Side-Chain Substitutions in a Nanobody Against an RNase H-Like Domain

The target is the reverse transcriptase/retrotransposon-derived protein RNase H-like domain-containing protein of Austropuccinia psidii MF-1.

Target sequence, possibly a single domain: MAVDRVKAFESLKQALTTTPLLLMPDFKIPFKLYIDASRDGLGAALHQVQIIKDKPVEGPICFLSRKIKPTEARYGASQMECLCIVWALEKLNYFLGGCVF

Starting nanobody, numbered sequentially like the target: QVQLVESGGGLVQPRGSLRLSCAASGFSTIISRMSWYRQAPGKEREMVSTISWLRGRTNYSDSVKGRFTISRDNAKNTVYLHMNSLKPEDTAVYYCNAGASGDGPWGQGTQVTVSS

Predicted complex (target, then binder):
Amino acid sequence: MAVDRVKAFESLKQALTTTPLLLMPDFKIPFKLYIDASRDGLGAALHQVQIIKDKPVEGPICFLSRKIKPTEARYGASQMECLCIVWALEKLNYFLGGCVF
Amino acid sequence: QVQLVESGGGLVQPRGSLRLSCAASGFSTIISRMSWYRQAPGKEREMVSTISWLRGRTNYSDSVKGRFTISRDNAKNTVYLHMNSLKPEDTAVYYCNAGASGDGPWGQGTQVTVSS
């Protein structure tokens, strides 16, 4: 538990400190939403695959994270995943506003 | 409407290697984790390996640890299972799964047979 929390934190910290170039959203193409739910926290990254210089390039548009509330700590893995999805969709409504996934 | 297509199975000699692929298509764009499960004749389906898309965290069952490697290609929506040092006990239908704890959609499976 504690070791897993440290590893998760270090992984997130690594991602934030090795900043990739963020893509500008292209609302004409589908978004990809990555989520990762654990007792260490909820994470999400919104991506797209865009054609740049005639090649497909996948890159991030934005990142989200949130700590688990005490009342959520008792959730099972499937419940935590659903929570993460609902939370991410709510926060990313600007990008996803009614888009069919 | 998520479709998962496994490929790369086949007949292989013991101590041989195979690479399985699981391509996801026609699905929603929400991606959490991908898993490989396997089911040998007369046995229950068991977890083999998992990978989280966002952080790349991997887990392996004890029976495959050190021999199998899971990896992902986010741009292709594809997950791979690199299987080395194969044993007859690894003979099974291998399935990929796109959900938490095996609740999500399943592929049709790909047969792996390790001859004695």

All structures and changes in binding described here were computed, not measured.

1. The first variant was S28Y+T29V+A100K. In CDR1, S28 lay against target F101 and T29 made a backbone hydrogen bond with target L33, while A100 in CDR3 grazed target E81. The variant came out far behind the starting template in the prediction. It had no reliable binding geometry, and no single substitution could yet be blamed.

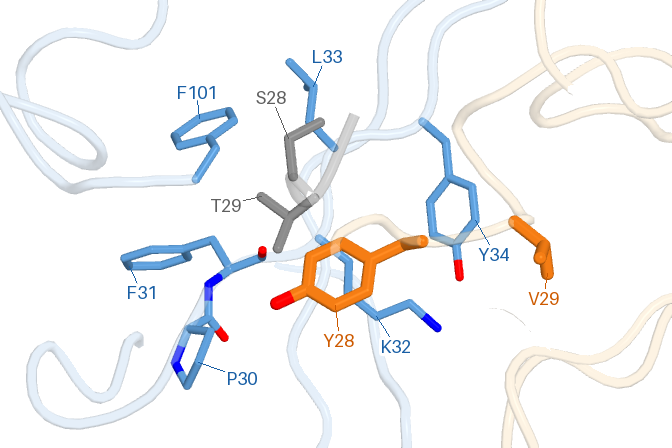
S28Y+T29V, laid onto the earlier pose near target K32, L33 and F101, with old side chains gray, new ones orange and target residues blue. Throughout, dashed lines are the polar contacts of just the one model drawn; only those that persist from model to model count as bonds in the text.

2. S28M+S32F+R57Y replaced the serine on target F101, a serine that touched target I35 and hydrogen-bonded to E81, and a CDR2 arginine paired with target D36. The calculation disfavored it, and its placement was uncertain. Losing two polar interactions with acidic residues may have contributed.

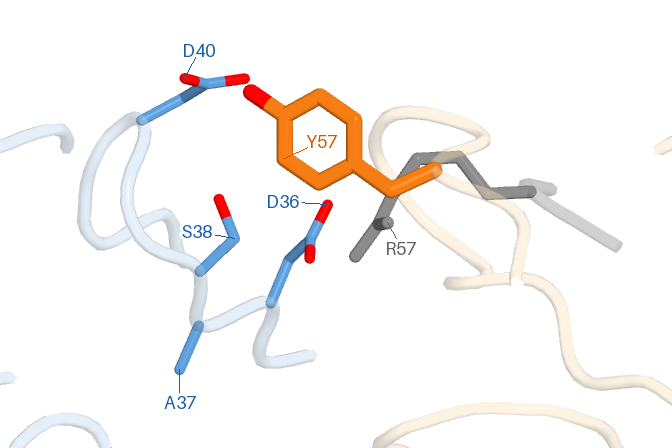
R57Y beside target D36, A37, S38 and D40.

3. S28V+R55G+A100S altered the contacts with target F101 and E81 and removed R55, the other CDR2 arginine bridging to target D36. This was a poorer predicted binder, with no dependable pose. Glycine gives up the charge and loosens a loop, either of which could have mattered.

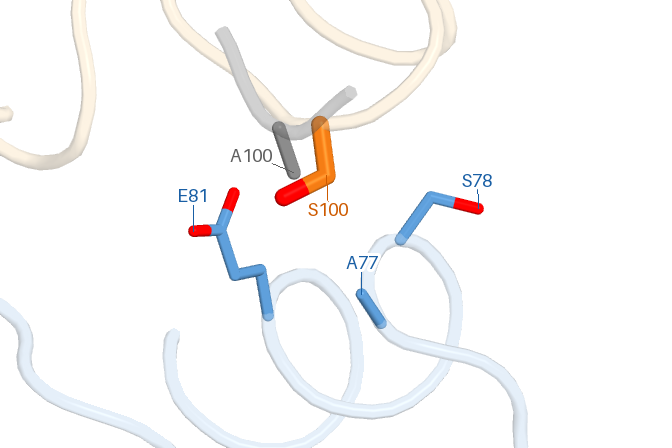
A100S near target A77, S78 and E81.

4. S32M alone exchanged the serine beside target I35 and E81 for a long, nonpolar side chain. It was inferior by the score and could not be docked convincingly. In this template, methionine apparently did not make up for the serine's hydrogen bond.

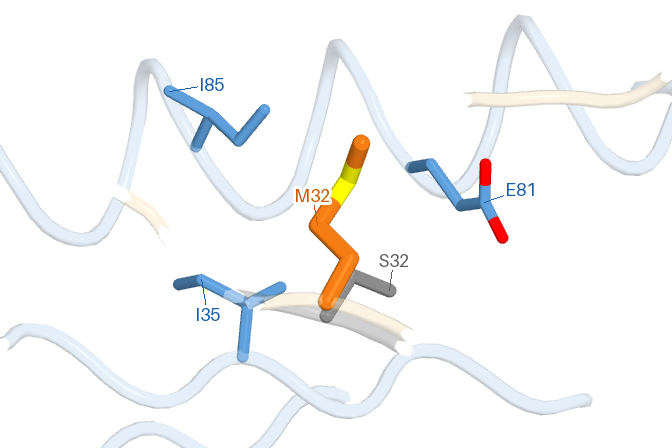
S32M with target I35, E81 and I85.

5. In I31D+L54A+D103L, the original I31 had backbone hydrogen bonds to target L33 and I35 and rested on Y34. L54 covered target Y34, D36, G43 and A44, and D103 had no lasting contact. The combination was expected to reduce affinity. No clear pose emerged, plausibly because two hydrophobic groups had been taken from the target's strands.

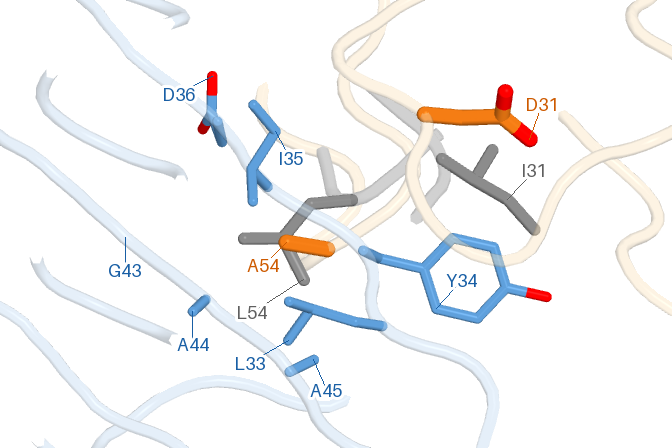
L54A and I31D against target L33 to D36 and G43 to A45.

6. T29V was next made by itself, at the residue whose backbone bonded to target L33. The calculation strongly disfavored it and found no trustworthy pose. This substitution could therefore have accounted for variant 1. Valine resembles threonine in shape but lacks its hydroxyl, which may have supported the loop; the backbone contact alone did not explain the loss.

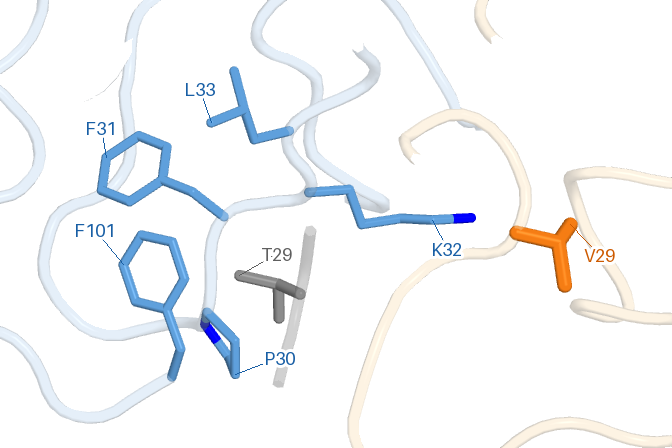
T29V, laid onto the earlier pose, near target P30 to L33 and F101.

7. S52H replaced a CDR2 serine that hydrogen-bonded to target D36. The variant came out ahead in the prediction and became the template. H52 packed against D36, suggesting that a larger polar ring covered this site more usefully than a small hydroxyl.

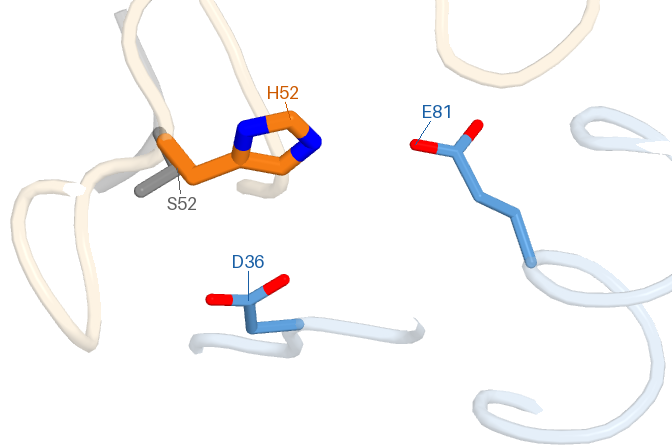
S52H with target D36 and E81.

8. R55D reversed the charge of an arginine that formed a salt bridge with target D36 and hydrogen-bonded to its backbone. The result was a much poorer predicted binder, without a settled pose. Repulsion between the aspartates was a likely cause, added to the loss of the arginine's interactions.

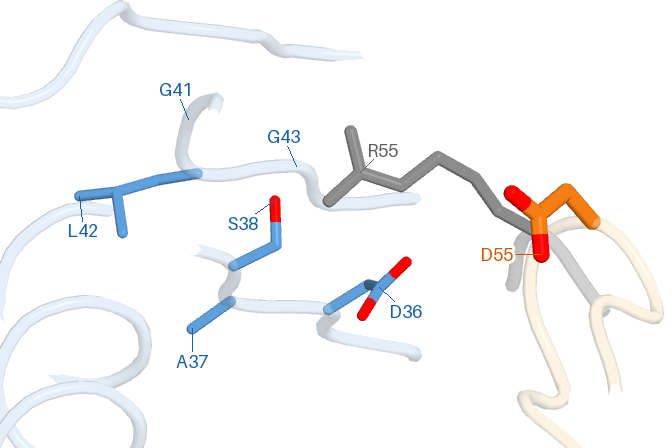
R55D near target D36 to S38 and G41 to G43.

9. S28T+R33K+W53M changed a serine now lacking steady contacts, an arginine paired with target E81, and a tryptophan lying on target Y34 and H47. The calculation favored this variant, which was carried forward. T28 brushed target K32, K33 lost the salt bridge, and M53 kept only Y34, which binder L54 now also touched. These contacts did not readily explain the gain.

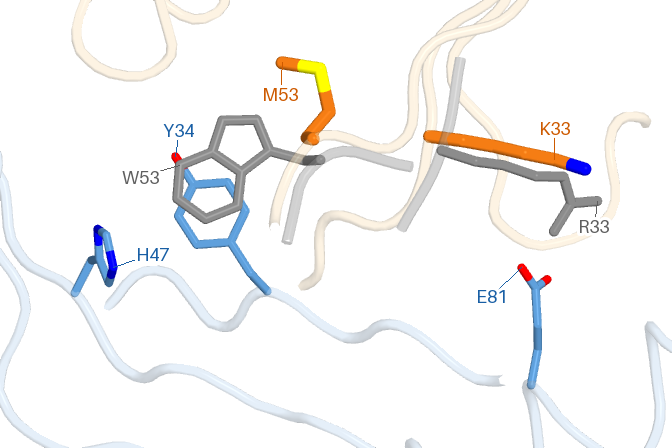
W53M and R33K with target Y34, H47 and E81.

10. I31L+S32M+S101R replaced the isoleucine on target K32 and Y34, the serine at target I35 and E81, and a CDR3 serine grazing target S78. It was inferior to the template by the score. L31 kept its backbone bonds but left K32, M32 packed on I35 and E81 without a hydrogen bond, and R101 only skimmed E81 and C82. Those losses may have outweighed a restored bridge from binder K33 to E81.

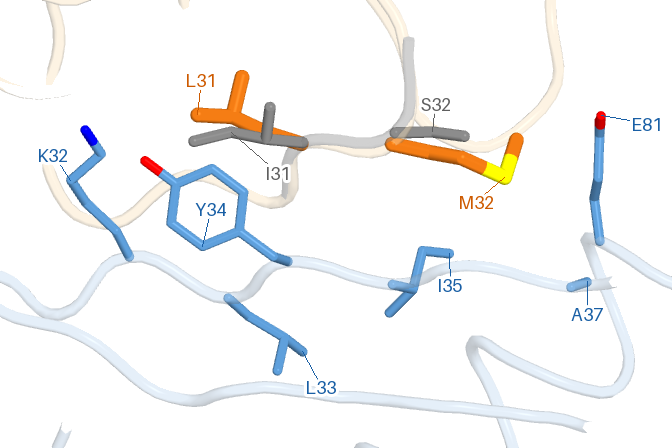
I31L and S32M near target K32 to I35, A37 and E81.

11. I30N+I31L+S32D altered three consecutive CDR1 residues. I30 had packed on target L33, I35 and I85, I31 on K32 and Y34, and S32 against I35 and E81. A large reduction in affinity was expected, and the pose was unresolved. A polar amide in a hydrophobic patch and an aspartate beside E81 were both plausible liabilities.

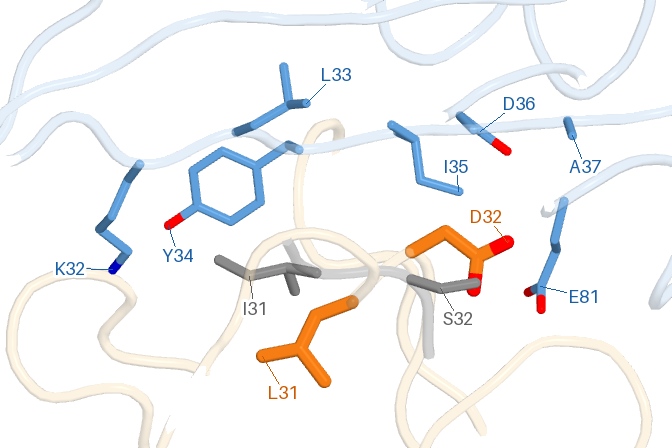
I31L and S32D near target K32 to A37 and E81.

12. F27I+I30N+I31F changed the same two isoleucines and a phenylalanine in slight contact with target F101. It fell far behind in the prediction, with no credible pose. Sharing I30N with variant 11 made that asparagine a suspect, although it was never tested alone.

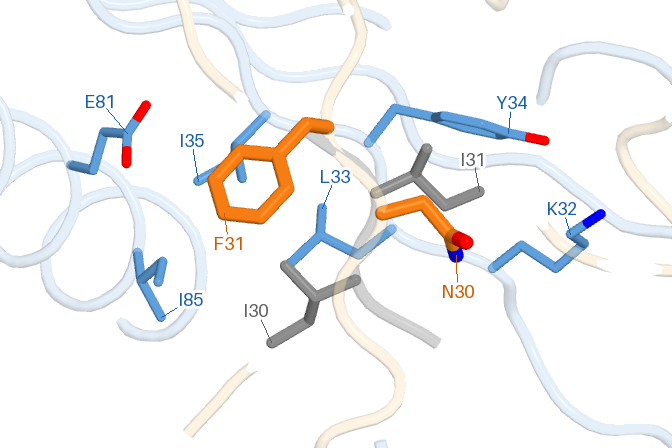
I30N and I31F near target K32 to I35, E81 and I85.

13. S32G+R57L+A100T removed the serine's hydroxyl from target E81 and the arginine from target D36, and enlarged the alanine near E81. This variant was disfavored by the calculation. T100 packed on E81, but G32 scarcely reached target I35 and L57 made no stable contact. The added packing probably could not offset the lost interactions.

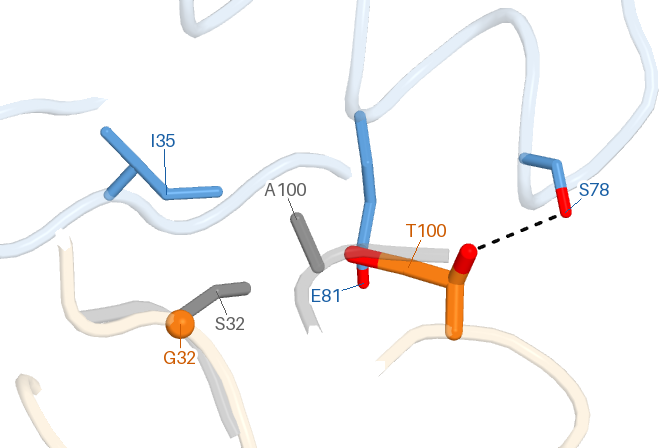
A100T and S32G with target I35, S78 and E81, the old binder laid onto the new pose.

14. S32V placed a small branched side chain where serine had touched target I35 and bonded to E81. It was expected to enhance affinity and became the template. V32 packed on both residues, binder K33 bridged to E81, and binder F27 reached target P30. The serine's hydrogen bond was thus dispensable, perhaps because valine added compact packing while lysine engaged the charge.

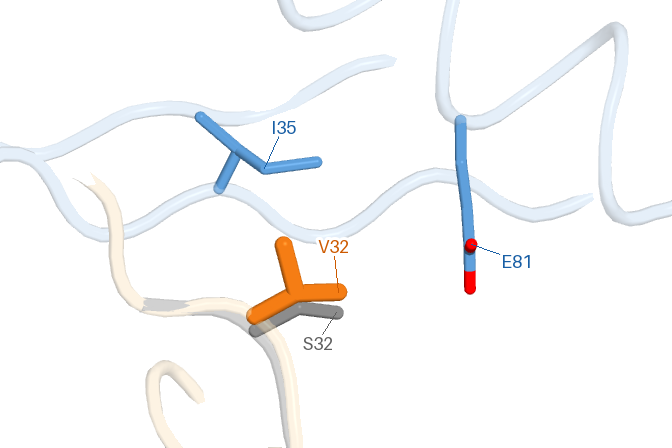
S32V with target I35 and E81.

15. T28G+I31Y+V32M replaced the threonine grazing target K32, the isoleucine on target K32 and Y34, and the valine on target I35 and E81. The score was far inferior to the template's. Y31 and M32 kept their predecessors' contacts, but G28 made none. Binder N74 reached target K32 and Y34 while L54 left target G43, suggesting a shifted fit, possibly through glycine's flexibility.

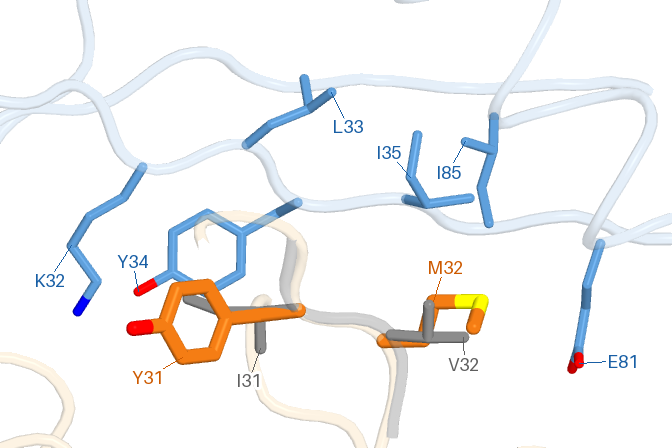
I31Y and V32M against target K32 to I35, E81 and I85.

16. M53Y put an aromatic ring in place of the methionine on target Y34. Variant and template came out about level in the prediction, so the template was kept. Y53 also packed on Y34, and either side chain seemed adequate there.

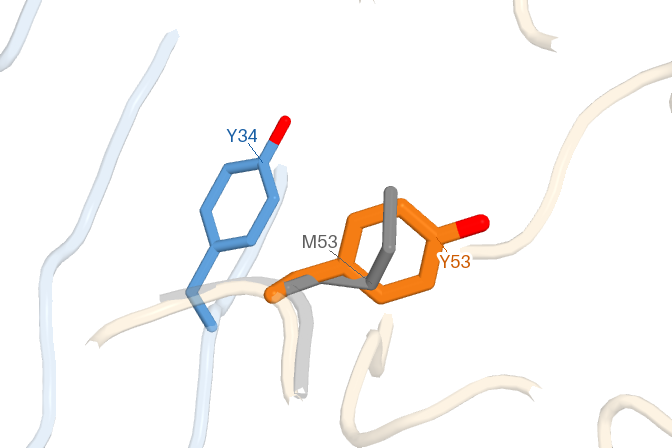
M53Y beside target Y34.

17. I30F enlarged a residue that, in this template, packed on target I85. It was a far poorer predicted binder. F30 reached target L33, I85, L89 and F101, but binder F27 lost P30 and L54 lost I35 and G43. The ring may have gained its own contacts by displacing the rest of the interface.

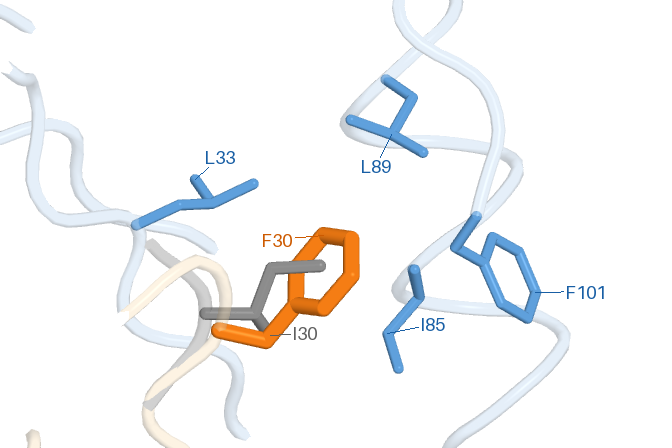
I30F among target L33, I85, L89 and F101.

18. I31Y+V32M+M53Y changed the two residues flanking target Y34 and the valine on target I35 and E81. The variant was superior by the score and became the template. Both tyrosines preserved the earlier contacts, M32 extended to target I85, and binder I30 moved from I85 to I35. Variant 15 had shared I31Y+V32M, so retaining T28, adding Y53, or both apparently made the difference. Given variants 4 and 10 as well, methionine's value seemed to depend on its neighbors.

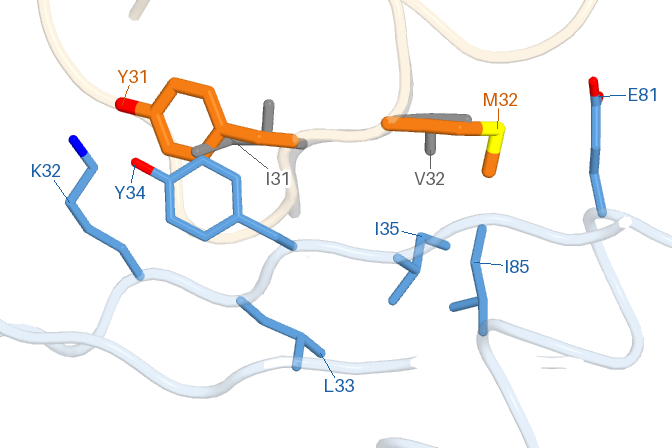
I31Y and V32M with target K32 to I35, E81 and I85.

19. F27Y+Y31T+A100V altered the phenylalanine on target P30 and K32, the tyrosine on target K32 and Y34, and the alanine near target E81. The calculation heavily disfavored it. Y27 lost P30, T31 lost K32 despite keeping its backbone bonds, and V100 still only grazed E81. Binder L54 also left Y34, so thinner packing over this strand was a possible cause.

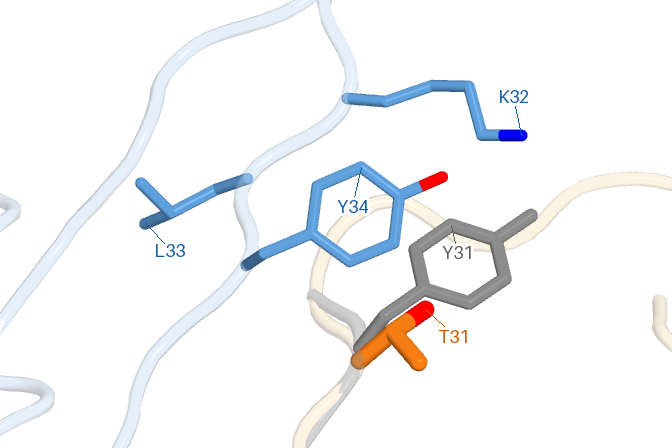
Y31T against target K32, L33 and Y34.

The best design was variant 18, which carried S28T+I31Y+S32M+R33K+S52H+W53Y relative to the start. It was a far better predicted binder, with a confidently modelled interface.

Final sequence: QVQLVESGGGLVQPRGSLRLSCAASGFTTIYMKMSWYRQAPGKEREMVSTIHYLRGRTNYSDSVKGRFTISRDNAKNTVYLHMNSLKPEDTAVYYCNAGASGDGPWGQGTQVTVSS

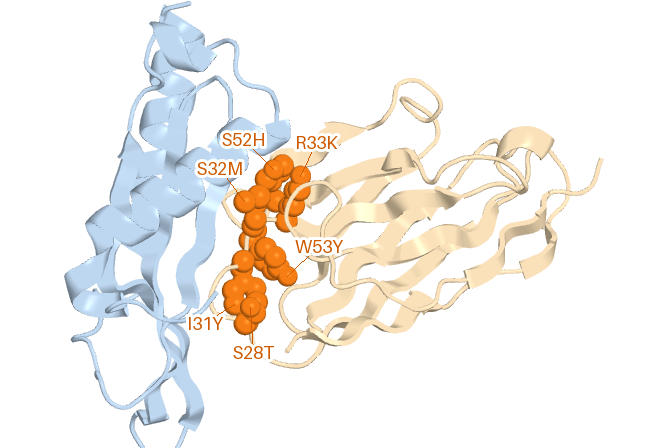
The final complex, with the target pale blue, the binder pale orange and side chains that differ from the start as orange spheres.

The predictions favored a binder whose CDR1 paired with the target strand, through backbone hydrogen bonds from positions 29 and 31 to target L33 and I35. They favored threonine at 29, isoleucine at 30, and a residue at 31 able to cover target K32 and Y34, with F27 alongside on P30 and K32. Position 32 suited valine, or methionine in the company of Y31 and Y53, packing on target I35 and E81. Binder K33 and S101 supplied polar partners for E81.

In CDR2, the preferred pattern was methionine or tyrosine at 53 and leucine at 54 over target Y34, with histidine at 52 and arginines at 55 and 57 near target D36, although only R57 held a salt bridge in the final model. The clearest things to avoid were valine at 29, phenylalanine at 30 and aspartate at 55, each strongly disfavored alone. Asparagine at 30, aspartate at 31 or 32, and glycine at 28 or 32 were also suspect, but only on the evidence of combinations.